# Antibody replacements at the surface of a Paenibacillus AraC/XylS-type domain

The antibody Fv covered a mostly helical surface of a Paenibacillus HTH araC/xylS-type domain-containing protein, where charged side chains lay beside hydrophobic patches and exposed backbone. All structures and binding effects described here were computed, not measured.

Target sequence: MNYSPNYLTKVFRKETGVNFSDYLSEYRMNMAKQWLLETDMKIFEIAEKLKYNTPANFIRYFRKLGGTTPGQYRDSFLKK

Starting Fv: VH: EVQLQQSGPELVKPGASVKISCKASGYIFTNSRINWMKQSPEKSLEWIGEISPRNGKTTDNQKFKAKATLTVDKSSSTAYMQLKSLTSEDSAVYYCARDPEGYWGQGTSVTVSS VL: DIVLTQSPASLAVSLGQRATISCRASESTENVDNIIMQWYQQKPGQPPKVLIYATDILHSGVPARFSGSGSGTDFSLNIHPVEEDDIAMYFCQQSSKNRATFGGGTKLEIK

Predicted complex (target, then binder):
């Protein structure tokens, strides 16, 4: 039995308490932050791996959600 | 804060080699790749290659593959570029730069004189 | 390789007016929507300084009178209003998979 995308989205929200779009956005943002701090991946490599349409869209989205660019985020944390 | 400090000017004879240093400070050296650029006297810019400080892996412009060798020393947070078999065509200012957001070193002038 | 054709090579603009510098990328077999265009300002005796990255995002500390735009293969840097401090060389740069290339440069002068 095949379920429509709308039905699956509703089931996801009912079972998890969040909608799927918000869950995906949070997941992508958490992965981006992790890779920025733990690797030397370029910004466009991160955007590509997280399936953003363009690196510019990724940078704008990251800035919108986090208030800084990915490069600024990477620089704001110094591990001691 | 973020600084890339390059070694001083070089005056060398044709056929010699030179090793330019690029000392990084103000960030975690292994979290960003280092790029090298050549700027000729006519001001044109060319990308030479990129090196990962984390594992030493390079991505090289084929034009410069036989000319330039890129290395890093993690313990001193320093990237190096060796230019070999120098000719007058290699006379230029050479820059290191950190990816992303384009923090550049001050440049190293190399003059090859006969 | 993606070739960047920058125009004009030299530009003279009156103070307070608009300067527009174009950068056109050659077509390639790669997806052109992945072109990351950056713009640099370079004053004599200094290294290039990033103004704009990712086509239209101002670098930290760059005045809002600088702006970038473009899509596909056609990109531009806009300066409005032009000030005396803007006398410099300007370069575009793209970074695609495994290779960066630069435009030939544009010298901006004040009329």
């Amino acid at each position: 039995m095949n379920y429509s995308p709308n039905y699956l989205t509703k089931v996801f929200r009912k079972e998890t308490g969040v909608n799927f779009s918000d869950y995906l956005s949070e997941y992508r943002m958490n992965m981006a932050k992790q890779w920025l701090l733990e690797t030397d991946m370029k910004i466009f490599e991160i955007a590509e791996k997280l399936k953003y349409n363009t690196p510019a869209n990724f940078i704008r989205y990251f800035r919108k959600l986090g208030g800084t660019t990915p490069g600024q985020y990477r620089d704001s944390f110094l591990k001691k | 804060e973020v600084q890339l400090q390059q070694s001083g000017p070089e005056l060398v004879k044709p056929g010699a080699s030179v090793k330019i240093s690029c000392k990084a400070s103000g960030y975690i050296f292994t979290n960003s790749r280092i790029n090298w650029m050549k700027q000729s006297p006519e001001k044109s810019l060319e990308w030479i290659g990129e090196i990962s400080p984390r594992n030493g892996k390079t991505t090289d412009n084929q034009k410069f593959k036989a000319k330039a060798t890129l290395t890093v020393d993690k313990s001193s947070s320093t990237a190096y570029m060796q230019l070999k078999s120098l000719t007058s065509e290699d006379s230029a200012v050479y820059y290191c730069a950190r990816d992303p957001e384009g923090y550049w070193g001050q440049g190293t002038s190399v003059t090859v004189s006969s | 390789d993606i070739v960047l054709t920058q125009s004009p090579a030299s530009l003279a603009v009156s103070l307070g007016q608009r300067a527009t510098i174009s950068c056109r990328a050659s077509e390639s077999t790669e997806n052109v929507d992945n072109i990351i265009m950056q713009w640099y300002q370079q004053k004599p005796g200094q290294p290039p300084k990033v103004l704009i990255y990712a086509t239209d995002i101002l670098h930290s500390g760059v005045p809002a009178r600088f702006s970038g735009s473009g899509s596909g293969t056609d990109f531009s840097l806009n300066i409005h209003p032009v000030e005396e401090d803007d006398i410099a060389m300007y370069f575009c740069q793209q970074s695609s998979k495994n290779r960066a290339t630069f435009g030939g440069g544009t010298k901006l002068e004040i009329k």

HC and LC mark the antibody's heavy and light chains, each numbered sequentially, and residues without a chain label belong to the target. Each design was made from and compared with the current lead, initially the starting Fv.

## HC Glu50→Phe / LC Ala54→His / LC Asp56→Leu

HC Glu50 and LC Asp56 formed salt bridges with Lys42 and Arg60, respectively, while LC Ala54 rested against Ala56. Their replacement was predicted to diminish binding. No reliable pose emerged, but removing the acidic partners of basic target residues was a plausible cause.

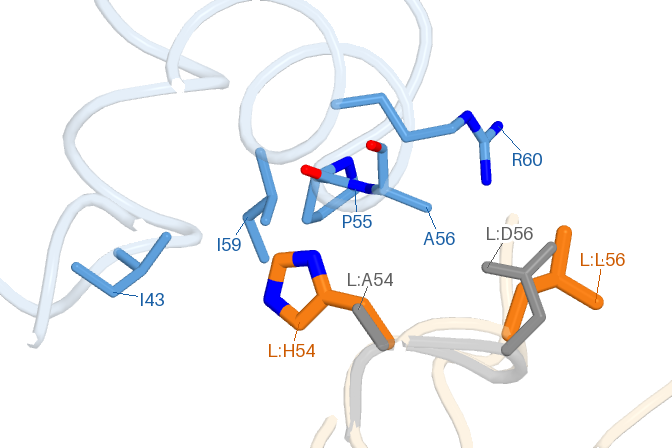
LC Ala54→His / LC Asp56→Leu are overlaid on the earlier pose near Ala56 and Arg60, with old side chains gray, new ones orange and target residues blue. These views use one predicted model apiece and draw its polar contacts as dashes; some don't hold up in repeat predictions, and the text doesn't count them.

## HC Ser52→Asn / HC Glu101→Gln

HC Ser52 hydrogen-bonded to Asp40, and HC Glu101 hydrogen-bonded to Thr69 while touching Gly71. Predicted binding diminished. The complex could not be modelled confidently, although either replacement may have disturbed hydrogen bonding despite remaining polar.

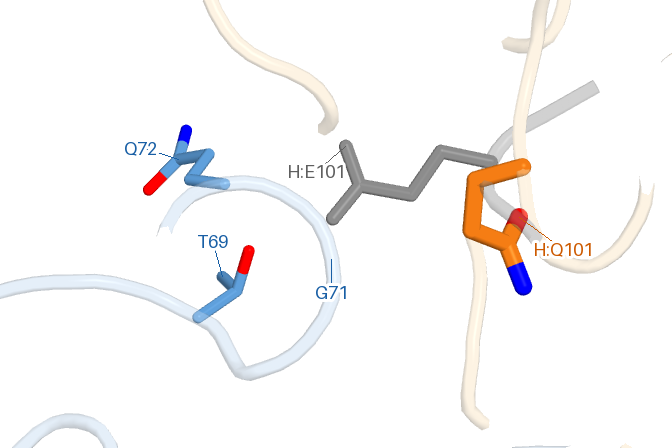
HC Glu101→Gln is overlaid on the earlier pose beside Thr69, Gly71 and Gln72.

## HC Tyr27→Ile / HC Glu50→Gln

HC Tyr27 grazed Asp75 and Leu78, whereas HC Glu50 paired with Lys42. This design was predicted to diminish binding, and its placement was uncertain. Loss of the charge facing Lys42 was again a possible cause, though it was not tested alone.

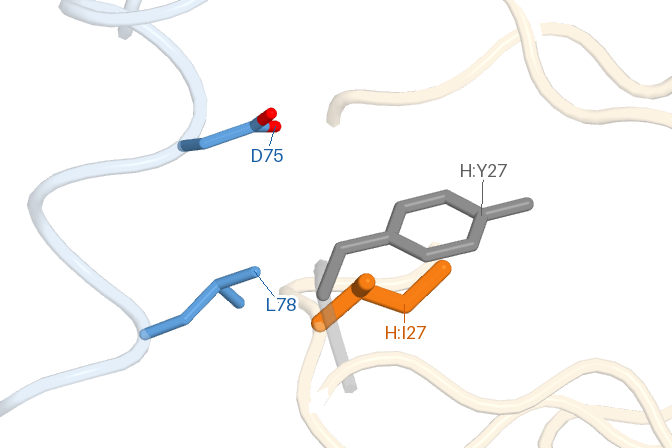
HC Tyr27→Ile is shown with Asp75 and Leu78.

## HC Asn31→Met / HC Ser32→Asp / LC Ser60→Leu

HC Asn31 hydrogen-bonded to the Leu37 backbone and, through its own backbone, to Arg74. HC Ser32 lightly touched Asp40 and Arg74, as LC Ser60 did Gln72. Together the replacements diminished predicted binding. Without a dependable pose, methionine's lack of a side-chain donor and repulsion between the new aspartate and Asp40 remained conjectures.

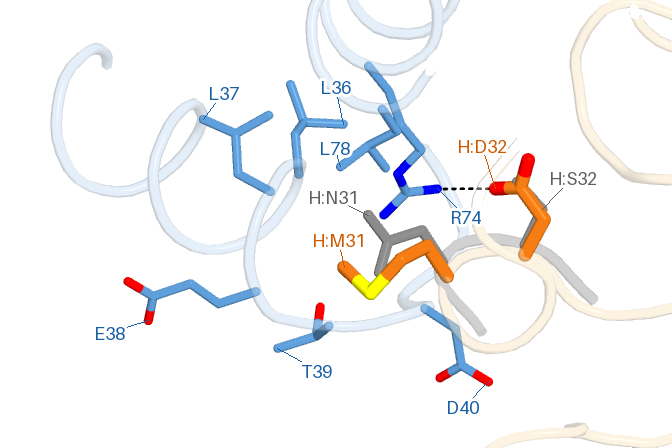
HC Asn31→Met / HC Ser32→Asp appear near Leu37, Asp40 and Arg74.

## HC Pro100→Leu / LC Tyr53→Phe / LC Ser60→Gly

HC Pro100 lay against Ile43, and LC Ser60 skimmed Gln72. The framework residue LC Tyr53 contacted Ile59 and hydrogen-bonded to Thr69. Predicted binding was essentially unchanged, and the design was set aside. Phenylalanine kept the ring contacts without the hydrogen bond, glycine stayed near Gln72, and leucine found no steady partner. The tyrosine hydroxyl thus appeared dispensable in this combination.

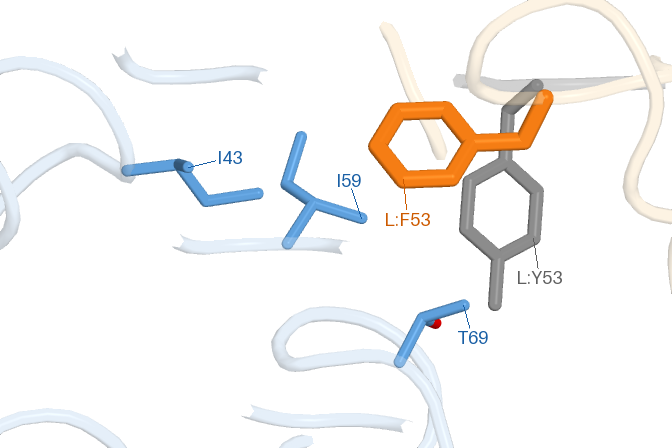
LC Tyr53→Phe is shown near Ile59 and Thr69, with the old binder overlaid on the new pose.

## HC Ile28→Thr / HC Ser52→Ile / LC Tyr53→His

HC Ile28 touched Leu78, HC Ser52 hydrogen-bonded to Asp40, and LC Tyr53 met Ile59 and Thr69. The combination was predicted to diminish binding. It gave no trustworthy pose, but reduced hydrophobic contact at Leu78 or a nonpolar group beside Asp40 could have contributed.

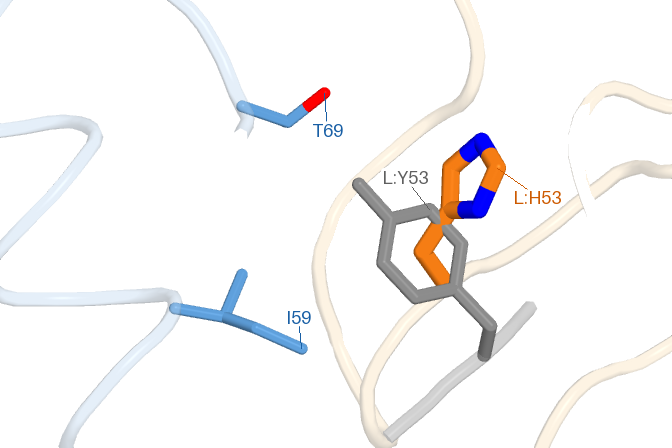
LC Tyr53→His appears beside Ile59 and Thr69.

## HC Asn31→Arg / HC Pro100→Glu

HC Asn31 linked to the Leu37 backbone and to Arg74, while HC Pro100 contacted Ile43. This pair was predicted to boost binding greatly, and the design became the current lead.

The arginine lay along Leu37 and Arg74 and hydrogen-bonded to their backbones and those of Phe77 and Lys79. The glutamate kept the Ile43 contact, reached Gly71 and formed a salt bridge with Arg74, although LC Tyr53 lost Thr69. Engaging both the backbone and the charge of Arg74 probably helped, but the replacements' shares were not separated.

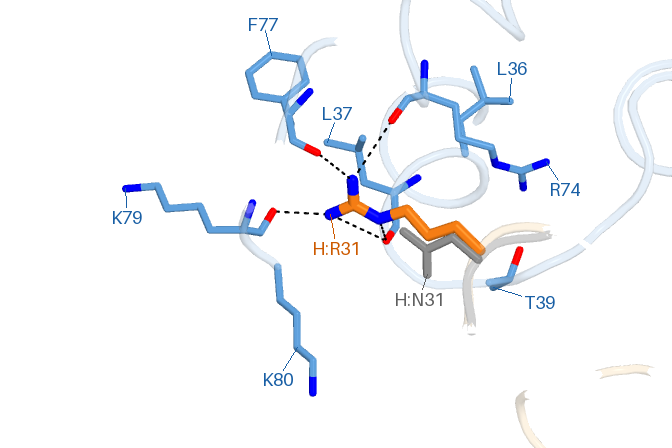
HC Asn31→Arg is shown with Leu37, Arg74, Phe77 and Lys79.

## HC Arg33→Phe

HC Arg33 formed salt bridges with Asp40 and Glu45, hydrogen-bonded to the Asp40 backbone and pressed against the like-charged Lys42. Phenylalanine was predicted to diminish binding. Its ring still touched Asp40 and Lys42 but made no polar bonds, suggesting that packing alone was insufficient here.

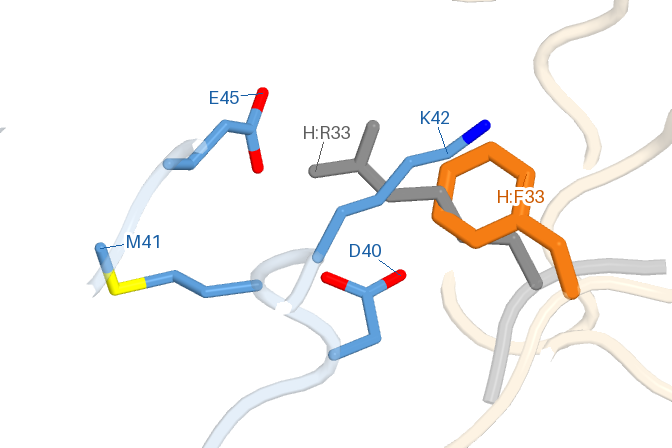
HC Arg33→Phe appears with Asp40, Lys42 and Glu45.

## LC Asp33→Arg

LC Asp33, in CDR-L1, had no stable target contact. Reversing its charge left predicted binding about the same, and the current lead stood. The arginine only brushed Thr54, consistent with a peripheral position.

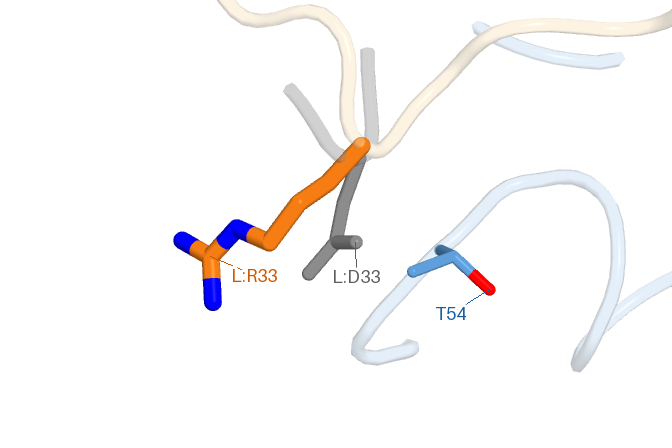
LC Asp33→Arg is shown near Thr54.

## LC Asp56→Glu

LC Asp56, in CDR-L2, formed a salt bridge with Arg60. The longer acid was predicted to boost binding and was carried forward. Glutamate preserved the bridge and added packing against Ala56 and Arg60. Nearby, LC Ala54 gained contact with Pro55 and LC Ile57 with Arg60, while HC Glu100 lost Gly71. The extra methylene probably let the loop fit more closely without giving up the charge pair.

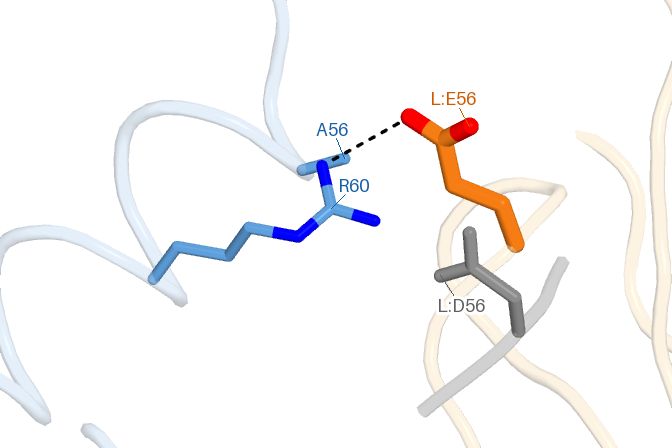
LC Asp56→Glu appears beside Ala56 and Arg60.

## HC Ser32→Tyr / HC Arg33→His

HC Ser32 made marginal contact with Asp40 and Arg74, while HC Arg33 engaged Asp40, Lys42 and Glu45. Little change in binding was predicted, and the pair was not adopted. Tyrosine lay against Arg74 and hydrogen-bonded to Asp75, and histidine touched Lys42 and hydrogen-bonded to Asp40. Lost salt bridges, including that between HC Glu100 and Arg74, may have offset the new contacts.

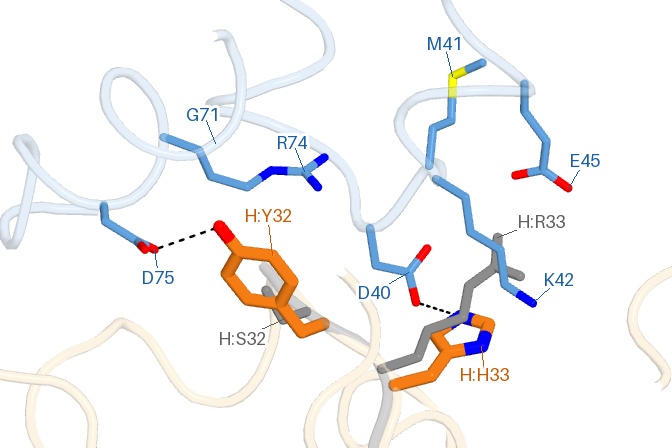
HC Ser32→Tyr / HC Arg33→His are shown with Asp40, Lys42, Arg74 and Asp75.

## LC Asp33→Arg / LC Arg99→Ser

Neither original residue touched the target consistently. Predicted binding stayed level, so the current lead was retained. The new side chains also lacked steady contacts, which probably explained the indifference to charge.

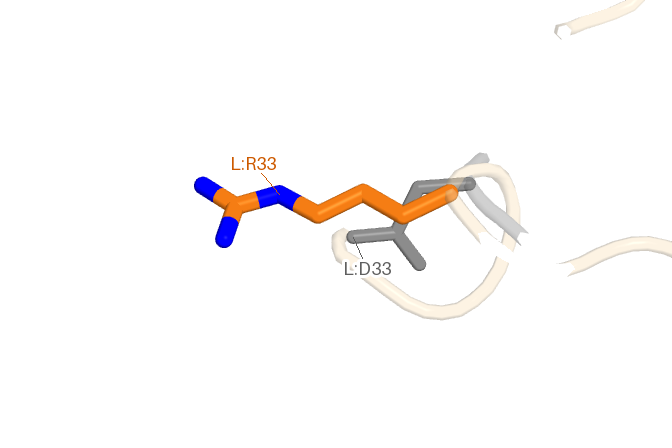
LC Asp33→Arg is shown with no target residue close enough to draw.

## HC Arg33→His / LC Asp33→Arg / LC Tyr53→Asn

HC Arg33 bridged to Asp40 and Glu45 beside Lys42, LC Asp33 had no steady partner, and LC Tyr53 touched Ile59. The design was predicted to boost binding, and all three replacements entered the current lead.

Histidine hydrogen-bonded to both the side chain and the backbone of Asp40 and stayed against Lys42. Neither new LC residue made steady contact. Elsewhere, LC Ser60 gained a hydrogen bond to Gln72, HC Arg54 met Asp40 and HC Glu100 regained Gly71, while HC Asp99 left Lys42. Unlike phenylalanine, histidine may have eased repulsion from Lys42 while still satisfying Asp40. Its earlier pairing with HC Ser32→Tyr had brought no gain, however, so the credit belonged to the combination.

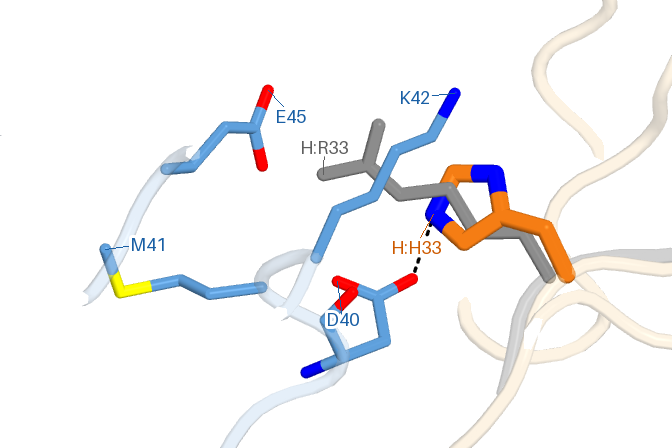
HC Arg33→His appears with Asp40, Lys42 and Glu45.

## LC Asn98→Pro

In the current lead, LC Asn98 hydrogen-bonded to Lys42. Proline made no appreciable difference to predicted binding and was not kept. It had no stable target contact, suggesting that this hydrogen bond contributed little.

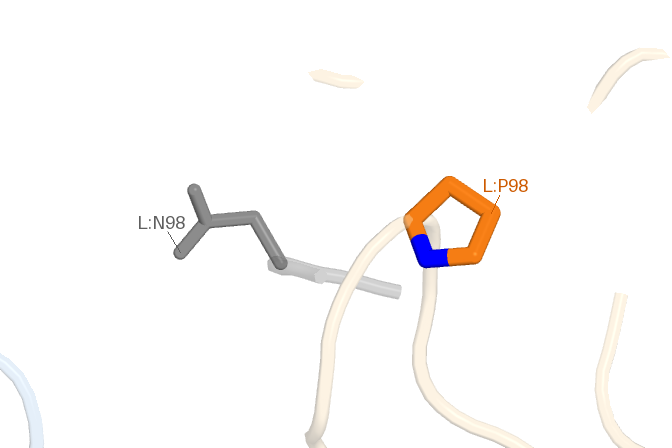
LC Asn98→Pro is shown with the old binder overlaid on the new pose and no target residue near enough to draw.

## HC Glu100→Trp / LC Ala54→Gly / LC Asn98→Asp

HC Glu100 paired with Arg74 and touched Ile43 and Gly71, LC Ala54 met Pro55 and Ala56, and LC Asn98 bonded to Lys42. Replacing them diminished predicted binding. Tryptophan contacted Gly71, Arg74 and Asp75 without a salt bridge, glycine scarcely reached the target, and aspartate sat near the like-charged Glu45. Any of these could have contributed.

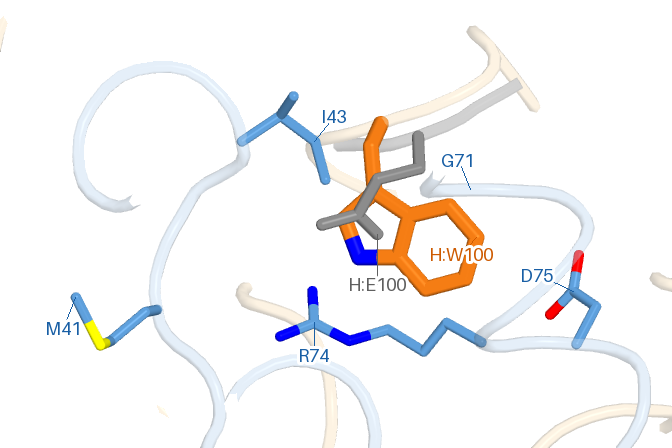
HC Glu100→Trp appears among Ile43, Gly71, Arg74 and Asp75.

## HC Arg31→Ala / LC Ile36→Val / LC Ala54→Phe

HC Arg31 held Leu37 and Arg74, LC Ile36 contacted Phe44 and Pro55, and LC Ala54 lay against Pro55 and Ala56. This set was predicted to diminish binding sharply. Alanine retained only its backbone hydrogen bond to Arg74, valine lost Phe44, and phenylalanine met Ile43, Pro55 and Ile59. HC Glu100 also lost its bridge to Arg74, so a loosened hold on that residue was a likely contributor.

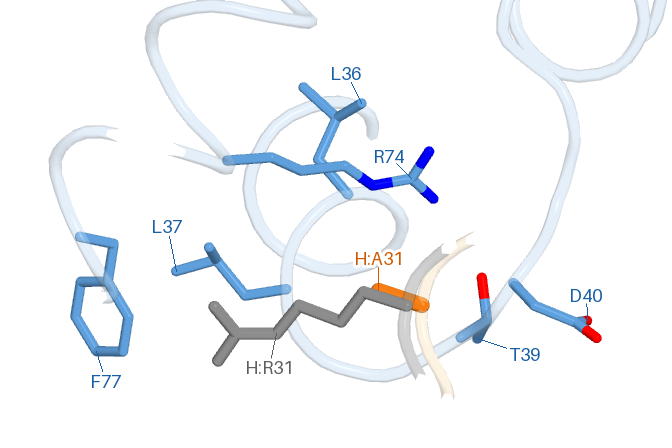
HC Arg31→Ala is shown near Leu37, Arg74 and Phe77.

## LC Glu56→Gln / LC Asn98→Arg

LC Glu56 touched Ala56 and paired with Arg60, while LC Asn98 hydrogen-bonded to Lys42. Diminished binding was predicted. Glutamine only grazed Arg60, arginine found no steady partner, and neighbouring CDR-L2 contacts fell away. Because LC position 98 had tolerated proline, the lost charge at LC position 56 seemed the likelier cause, although an effect of the arginine was not excluded.

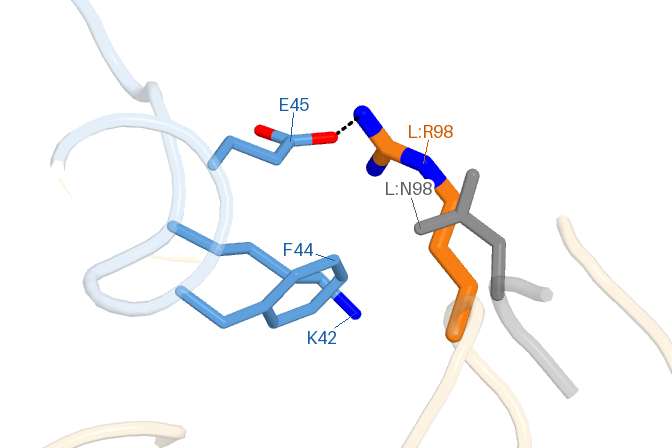
LC Asn98→Arg appears with Lys42, Phe44 and Glu45.

## HC Arg31→Ile

HC Arg31 ran alongside Leu37 and Arg74 and hydrogen-bonded to their backbones. This single replacement was predicted to diminish binding greatly. Isoleucine touched Arg74 but made no hydrogen bonds, and HC Glu100 again lost Gly71 and its bridge to Arg74. The arginine therefore appeared both to anchor CDR-H1 and to support the neighbouring CDR-H3 salt bridge.

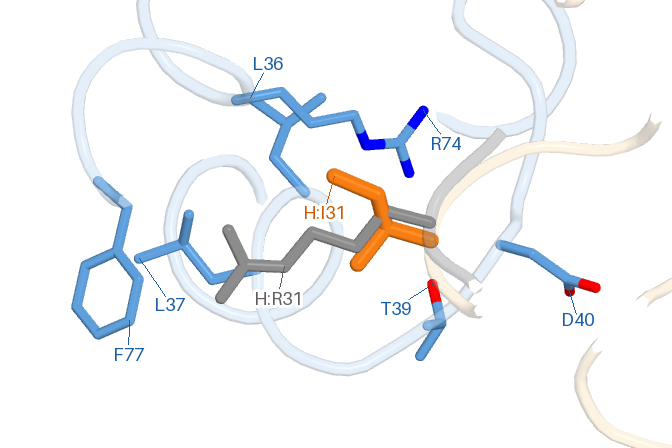
HC Arg31→Ile is shown near Leu37, Arg74 and Phe77.

## HC Asn31→Arg / HC Arg33→His / HC Pro100→Glu / LC Asp33→Arg / LC Tyr53→Asn / LC Asp56→Glu

The best design overall carried these six replacements. Together they were predicted to boost binding greatly over the starting Fv, and the interface was modelled with confidence.

Final Fv: VH: EVQLQQSGPELVKPGASVKISCKASGYIFTRSHINWMKQSPEKSLEWIGEISPRNGKTTDNQKFKAKATLTVDKSSSTAYMQLKSLTSEDSAVYYCARDEEGYWGQGTSVTVSS VL: DIVLTQSPASLAVSLGQRATISCRASESTENVRNIIMQWYQQKPGQPPKVLINATEILHSGVPARFSGSGSGTDFSLNIHPVEEDDIAMYFCQQSSKNRATFGGGTKLEIK

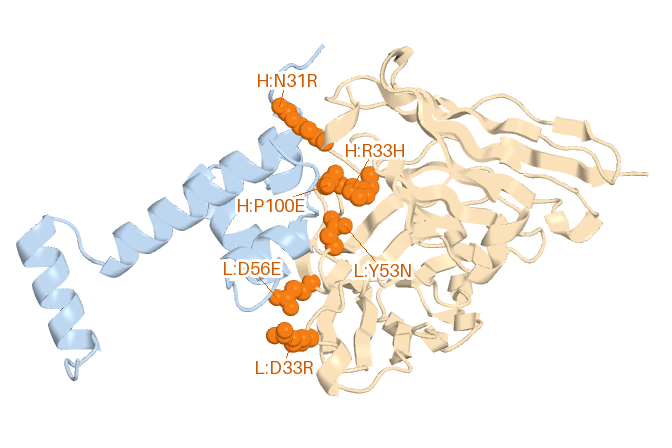
The whole final complex is shown with the target pale blue, the binder pale orange and side chains that differ from the start as orange spheres.

The predictions most clearly favored arginine at HC position 31, a long hydrogen-bond donor reaching the Leu37 and Arg74 backbones, with HC Glu100 opposite the Arg74 charge. They also favored glutamate over aspartate at LC position 56, facing Arg60, and a side chain at HC position 33 able to hydrogen-bond to Asp40, such as histidine.

Less directly, combined replacements supported keeping acidic HC Glu50 by Lys42, small polar HC Ser52 by Asp40, hydrophobic LC Ile36 by Phe44 and compact LC Ala54 by Pro55. Charge at LC positions 33 and 99 appeared to matter little. The predictions argued against nonpolar side chains at HC positions 31 and 33, and against removing the acids that faced Lys42, Arg60 and Arg74.